A nanobody against a redox-active protein from Bacillota

Target, a redox-active protein from Bacillota: MKELIKEKAGSYFAQGNNCCQGVLMAANDVWHLEISRDVIDAAFFMREGMASGCSCGALVGMEMTLGLLLKKKGIPYQKEHAKALHDAFVKTFGSSCCRVLRKKQGLLERTTQKGCRRITAETAGILYDFITEIGGDPRR

Starting nanobody, numbered sequentially along the chain: EVQLVESGGGQVETGGSLRLSCQASGSTSSIYRMAWFRQRPGKEREFVATISRRYGLATYGSSVKGRFTISRDNAKSTVYLQMNSLKPEDTAVYYCYADLRKSESWGQGTQVTVSS

Backbone model:
């Protein structure tokens, strides 16, 4: 399941969706969240850190998905969930900002967006591991 | 295999406290999270609290948040549930749970009864 959600997130990104949408759509497929089209459309401007270099759209999509999963499972708000997931992203990639993450990419990766596809896929993997660890997986 | 043994249940007055323990034995290194569930009379089993191994992060159900605390002693493979400010609606059989990724293990349950 982890590799499946990663593959789906990367694929949705490659189909022209942004990283935020890619994470949301992949999670929707794997966990059957019934995410409305309006939620996907609301993520429209999360591209390239809201065109300002921060925050990374994949991170935003991951946090939005956490909220949907925990709400569905009936788990009340805990700021520690949001912070821990954010920090897992930063530990993995070194920053929460697109401009920093893009600087770490080679020129070819930046111009073909392969680096952002990889970030989108890996972000879905981080979300999967986190949800499993905190008992938020609706299928379990 | 992992086997779970609960202890610490009993009868207590409203407003009182109890501390449940769950000791895991067997292939305990395979456990990546432990949790407590409960089954109230006439109700389905419901989530109470969980604690993750990787993040050390406690997660609580809405009915117990602020009153119950889950903790873990890794050296003893033991998980605790400190239950404070108990109410009659907390009366239930409390089950320990261990998640091993491909399988799960449940304890036999321990009765908690909160009198008015």
């Amino acid at each position: 399941m982890k590799e499946l959600i990663k593959e789906k997130a990367g694929s949705y990104f490659a189909q022209g969706n942004n990283c935020c949408q890619g994470v949301l759509m992949a999670a929707n497929d794997v966990w059957h969240l019934e995410i409305s089209r309006d939620v996907i459309d609301a993520a429209f401007f999360m591209r390239e850190g809201m065109a300002s270099g921060c925050s990374c759209g994949a991170l935003v999509g991951m946090e939005m998905t956490l909220g949907l999963l925990l709400k569905k499972k009936g788990i009340p708000y805990q700021k520690e969930h949001a912070k821990a997931l954010h920090d897992a992203f930063v530990k993995t990639f070194g920053s929460s900002c697109c401009r920093v993450l893009r600087k770490k990419q080679g020129l070819l990766e930046r111009t073909t967006q392969k680096g952002c596809r990889r970030i989108t896929a890996e972000t879905a993997g981080i979300l999967y591991d986190f949800i499993t660890e905190i008992g938020g997986d609706p299928r379990r | 295999e992992v086997q779970l043994v609960e202890s610490g249940g009993g009868q207590v007055e409203t407003g009182g406290s109890l501390r449940l323990s769950c000791q895991a034995s067997g292939s305990t290194s395979s456990i990546y999270r432990m949790a407590w569930f409960r089954q109230r009379p006439g109700k389905e089993r419901e989530f109470v609290a969980t604690i993750s191994r990787r993040y050390g992060l406690a997660t609580y159900g809405s009915s117990v948040k602020g009153r119950f605390t889950i903790s873990r002693d890794n050296a003893k493979s033991t998980v605790y549930l400190q239950m404070n400010s108990l109410k009659p609606e907390d009366t239930a059989v409390y089950y320990c749970y261990a998640d091993l990724r491909k399988s799960e293990s449940w304890g036999q349950g321990t009765q908690v009864t909160v009198s008015s």

None of these binders was made or assayed, so every structure and binding effect is a prediction.

The first mutant carried L57V in the binder's CDR2, where the leucine had rested against target A84 and F130. The swap was predicted to improve binding, and this became the working design. The valine met target H81 instead. Binder R54 gained a salt bridge to target E133, and some backbone hydrogen bonds were traded for others, so the shorter side chain may have let the loop settle differently.

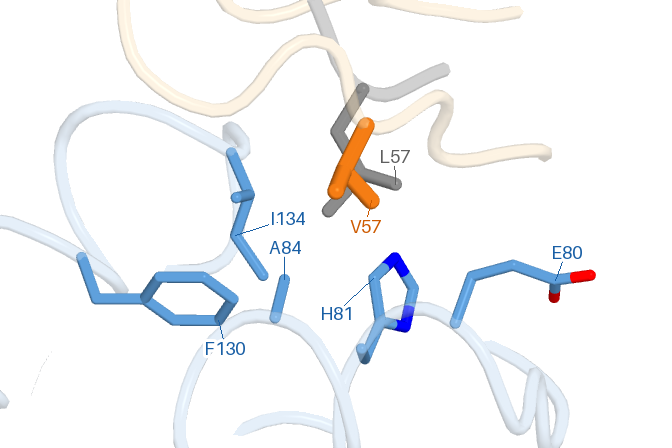
L57V near target H81, A84 and F130, with the old side chain gray, the new one orange and target residues blue. Throughout, dashed lines are the polar contacts of just the one model drawn; only those that persist from model to model count as bonds in the text.

Next came R33E in CDR1, with R54E and Y55S in CDR2. Binder R33 had touched target E133 and G135, R54 had formed salt bridges with D129 and E133, and Y55 had leaned on F130 and E133. The combination was predicted to impair binding and was dropped. The nanobody docked differently, with its E33 paired with target K8 and its E54 and S55 lacking stable partners. Turning arginines into glutamates beside an acidic patch, while removing an aromatic ring, probably made the original site unattractive.

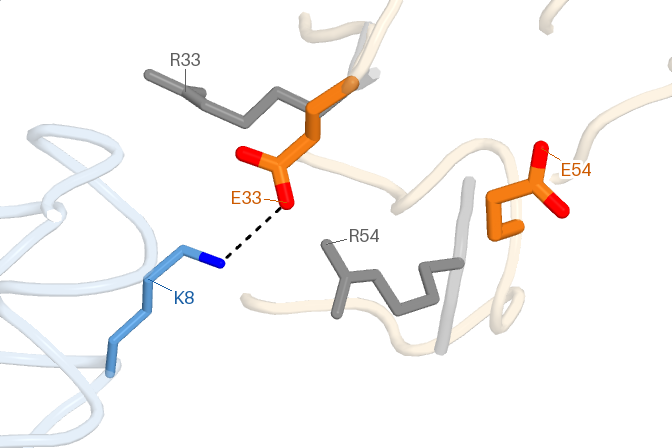
R33E and R54E with target K8, the old binder overlaid on the new pose.

Another mutant combined T50S and R54I in CDR2 with D99E in CDR3. Binder T50 had grazed target I134 and G135, R54 had paired with D129 and E133, and D99 with R140. These swaps were predicted to impair binding severely and were discarded. No reliable complex emerged. Isoleucine cannot form salt bridges, a plausible cause, although the other swaps may have contributed.

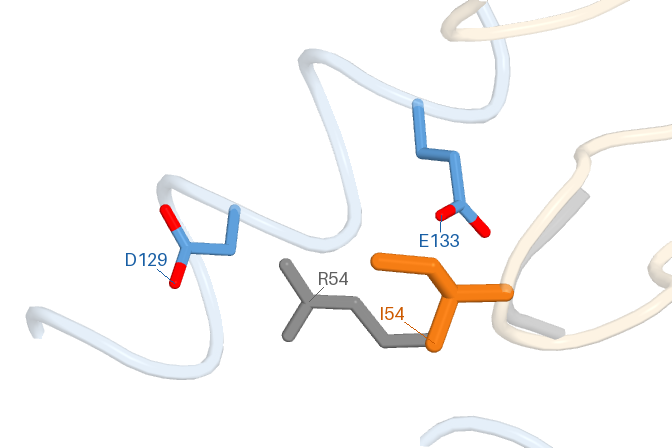
R54I beside target D129 and E133.

R33Y, A58N and D99R were then tried together. Binder R33 had lain against target E133 and G135, the backbone of A58 had hydrogen-bonded to Q78 and H81, and D99 had made its salt bridge to R140. Predicted to improve binding, this mutant became the working design. The new Y33 covered target I134 as well as E133 and G135, while binder Y55 and V57 also reached I134 and T50 hydrogen-bonded to its backbone. Binder N58 only brushed its neighbours, and R99 sat against target R140 despite their like charges. Better burial of I134 may have outweighed that repulsion, but no swap could be credited alone.

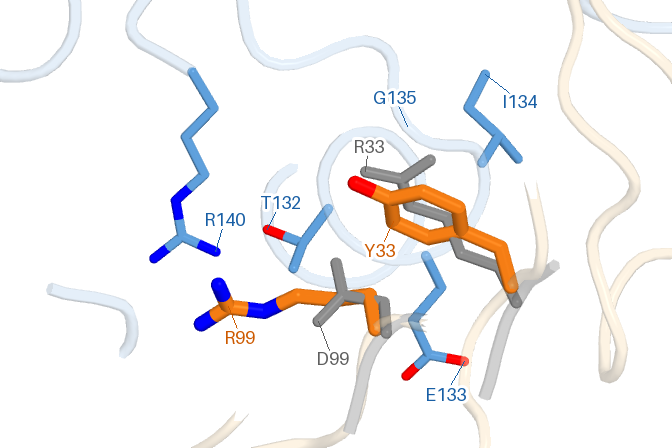
R33Y and D99R near target E133, I134, G135 and R140.

Y55W and T59S followed, both in CDR2. The tyrosine had contacted target F130, E133 and I134, and the threonine had touched I75 and H81, hydrogen-bonding to the latter. The pair was predicted to improve binding and was carried forward. Binder W55 kept the tyrosine's partners, extended to target A88 and D129, and hydrogen-bonded to E133, while S59 retained the I75 contact and the H81 bond. In the framework, F47 met target K73 and I75, and S62 made a backbone hydrogen bond with G74. The broad indole likely suited this helical surface, though the smaller serine may also have let the framework approach.

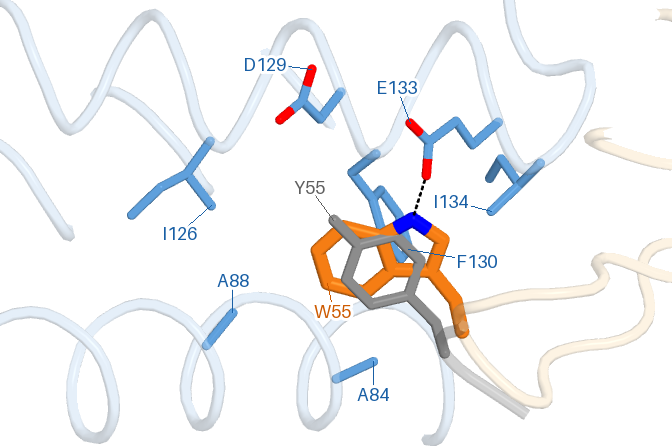
Y55W among target A88, D129, F130, E133 and I134.

R54K was tested alone, replacing the CDR2 arginine that bridged target D129 and E133. It was predicted to leave binding essentially unchanged, so the working design kept its arginine. The lysine paired only with E133, suggesting that the bridge to D129 was dispensable while a positive charge remained.

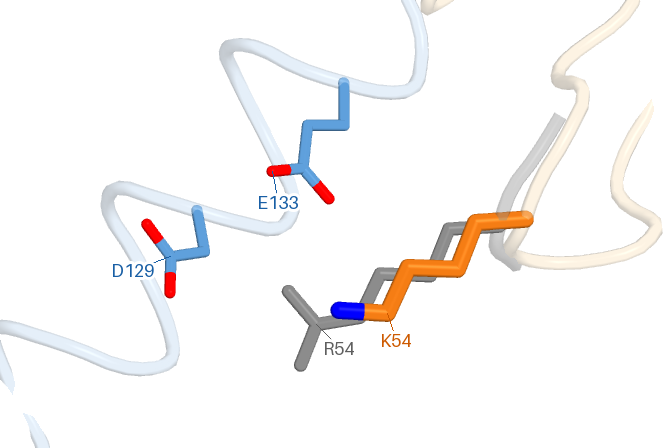
R54K beside target D129 and E133.

The next mutant joined Y32Q in CDR1 to T50N and R54V in CDR2. Binder Y32 had rested on target E133, T50 had hydrogen-bonded to the backbone of I134, and R54 had engaged D129 and E133. Together the swaps were predicted to impair binding greatly, and none was kept. The binder could not be placed with any certainty. Losing the charge at position 54 was again a suspect, and asparagine may not have reproduced the threonine's hydrogen bond.

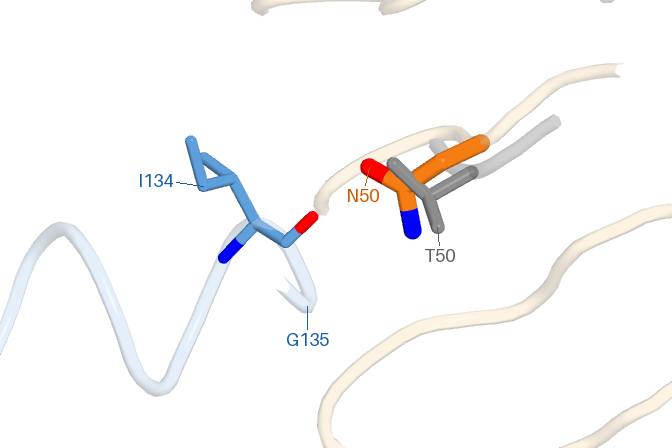
T50N near target I134 and G135.

Y32F was paired with S52K, changing the binder's ring against target E133 and the small CDR2 serine against I134. The pair was predicted to impair binding sharply and was set aside. Without a dependable complex there were no new contacts to read. A long, charged lysine could have crowded I134, but the missing tyrosine hydroxyl was not tested separately.

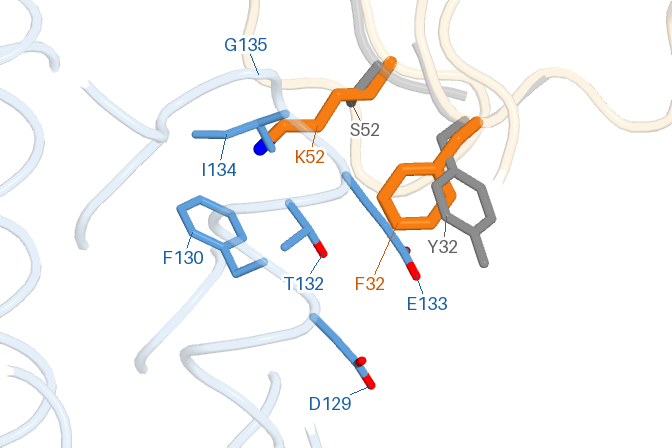
S52K and Y32F overlaid on the working design's pose, near target E133 and I134.

Y32F appeared again with Y33N and V57I. Binder Y32 had touched target E133, Y33 had spanned E133 through G135, and V57 had met H81. This mutant was predicted to impair binding heavily and went no further. Its docking was unresolved. Asparagine would have given up much of the surface that Y33 laid over the end of the target helix, and isoleucine restored bulk at position 57, where trimming had helped.

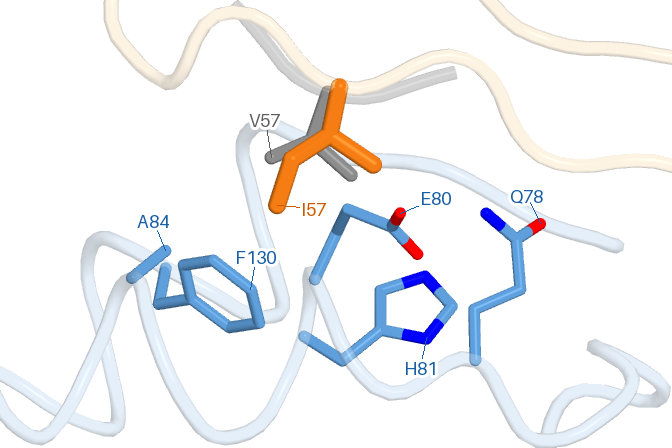
V57I near target E80, H81, A84 and F130.

S52P, R54S and R99Y came next. Binder S52 had adjoined target I134, R54 had paired with D129 and E133, and R99 had stood near R140. The set was predicted to impair binding markedly, and the working design stayed as it was. No credible arrangement was found. Any relief of the repulsion at R140 was apparently insufficient, perhaps because proline constrained CDR2 while serine removed its salt bridges.

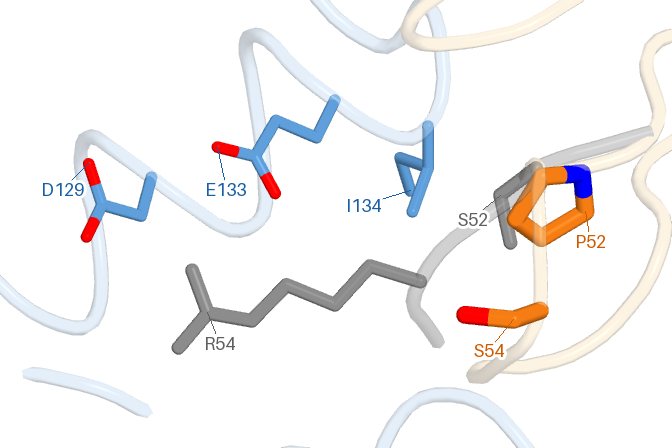
R54S and S52P overlaid on the working design's pose, near target D129, E133 and I134.

Y33E and W55H changed both the CDR1 tyrosine lying over target E133, I134 and G135 and the CDR2 tryptophan reaching A88, D129, F130, E133 and I134. They were predicted to impair binding substantially and were not retained. The model gave no trustworthy interface. Glutamate would have brought negative charge next to target E133, and histidine offered a much smaller ring, so either could have been responsible.

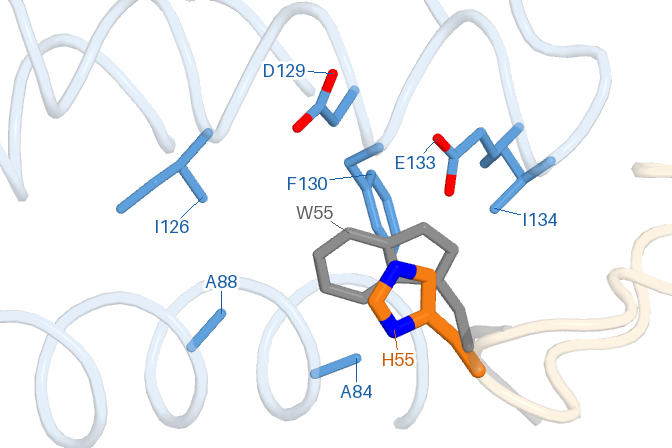
W55H overlaid on the working design's pose, among target A88, D129, F130, E133 and I134.

Within CDR2, W55I, V57H and N58L were combined. The tryptophan had covered the target surface around F130 and I134, the valine had touched H81, and the backbone of N58 by then hydrogen-bonded to Q78. The trio was predicted to impair binding drastically and was abandoned. The complex was too uncertain to interpret. Isoleucine lacks the indole's flat face and hydrogen-bond donor, and histidine may have been too bulky beside target H81.

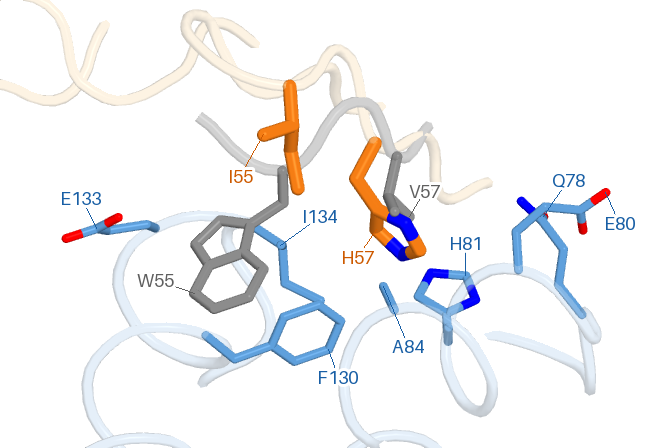
W55I and V57H overlaid on the working design's pose, near target H81, F130 and I134.

A further mutant carried S52D, S59G and R99F. Binder S52 had contacted target I134, S59 had touched I75 and hydrogen-bonded to H81, and R99 had faced R140. These too were predicted to impair binding severely and were left behind. No well-defined binding mode remained. Aspartate would have placed a charge against hydrophobic I134 and near acidic E133, while glycine had no hydroxyl to offer H81.

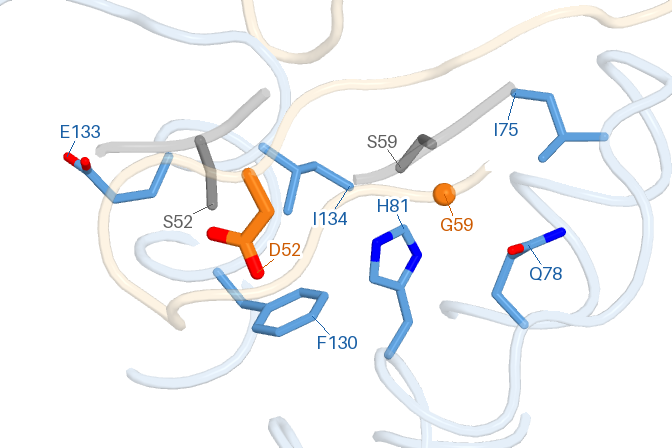
S59G and S52D near target I75, H81, E133 and I134.

S52R, R54T and R99P were tried as a group, replacing the binder's serine beside target I134, its arginine bridging D129 and E133, and its arginine near R140. The group was predicted to impair binding strongly and was not adopted. The nanobody found no convincing position. An arginine at 52 evidently did not rescue this combination, possibly for lack of room, and proline may also have distorted CDR3.

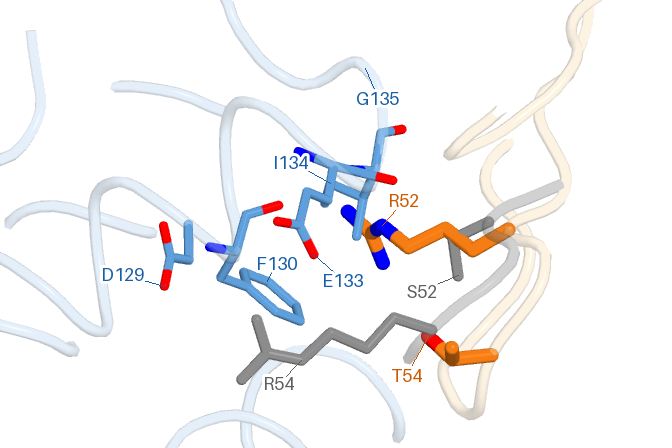
S52R and R54T overlaid on the working design's pose, near target D129, E133 and I134.

Y32L and R54K were combined with K102R in CDR3. Binder Y32 had leaned on target E133, R54 had bridged D129 and E133, and K102 had had no lasting contact. This mutant was predicted to improve binding and became the working design. Its L32 still touched E133, K54 paired with E133 alone, and R102 remained unengaged. Since R54K alone had been neutral, the gain probably involved the other swaps or the combination, but these contacts did not explain it.

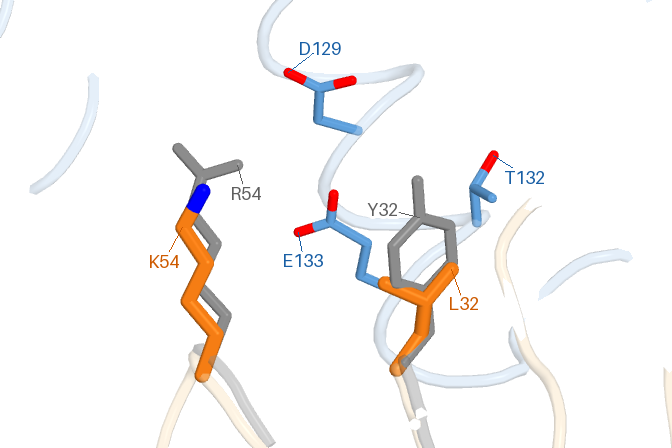
Y32L and R54K near target D129, T132 and E133.

W55L, V57Y and N58Q were then introduced in CDR2. Binder W55 had spread across target A88, D129, F130, E133 and I134, V57 now nestled among E80, H81, F130 and I134, and the N58 backbone had bonded to Q78. The swaps were predicted to impair binding greatly and were discarded. No reliable placement resulted. Leucine probably covered too little of the tryptophan's site, while tyrosine may have overfilled the valine's.

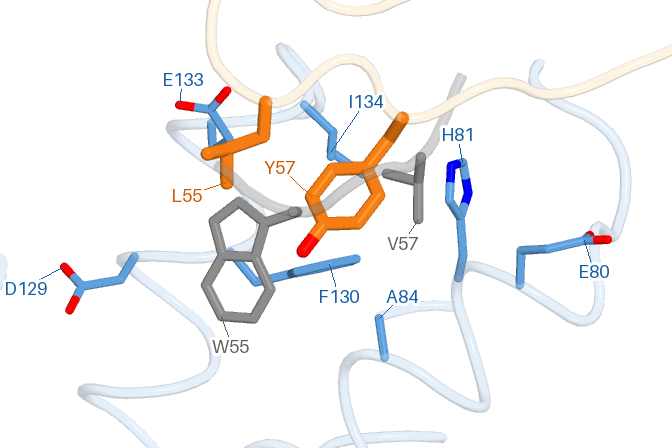
V57Y and W55L near target E80, H81, F130, E133 and I134.

The best design overall, predicted to bind far better than the start and with a confidently modelled interface, carried Y32L, R33Y, R54K, Y55W, L57V, A58N, T59S, D99R and K102R: EVQLVESGGGQVETGGSLRLSCQASGSTSSILYMAWFRQRPGKEREFVATISRKWGVNSYGSSVKGRFTISRDNAKSTVYLQMNSLKPEDTAVYYCYARLRRSESWGQGTQVTVSS

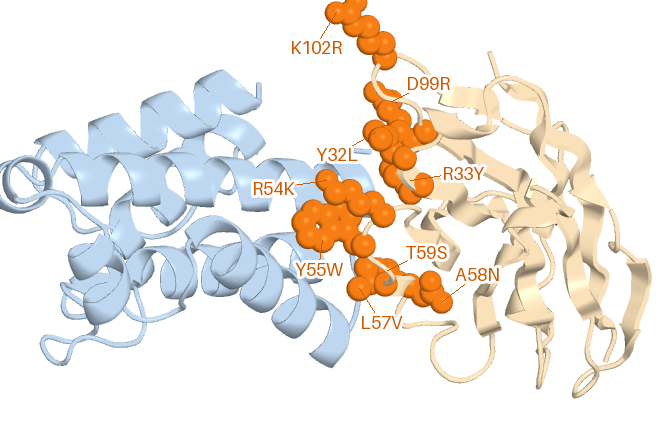
The whole final complex, with the target pale blue, the binder pale orange and side chains that differ from the start as orange spheres.

The predictions favored a binder centred on target E133 and I134, with tyrosine at binder position 33 over E133 through G135, tryptophan at 55 across F130 and its neighbours, and lysine or arginine at 54 to pair with E133. Binder R101 also formed a salt bridge to E133, and leucine served beside it at 32. Small side chains suited the rest of CDR2: threonine at 50 and serine at 52 by target I134, valine at 57 between H81 and F130, and serine at 59 bonding to H81. Framework F47, S62 and K65, with the N58 backbone, held the target stretch from K73 to Q78, and a salt bridge from position 99 to target R140 appeared dispensable.

The predictions disfavored mutants that removed the positive charge at 54, put small polar or acidic residues at 33, shrank the side chain at 55, enlarged the one at 57 or replaced serine 52. Those swaps always came in combinations, so each is a caution rather than an isolated effect.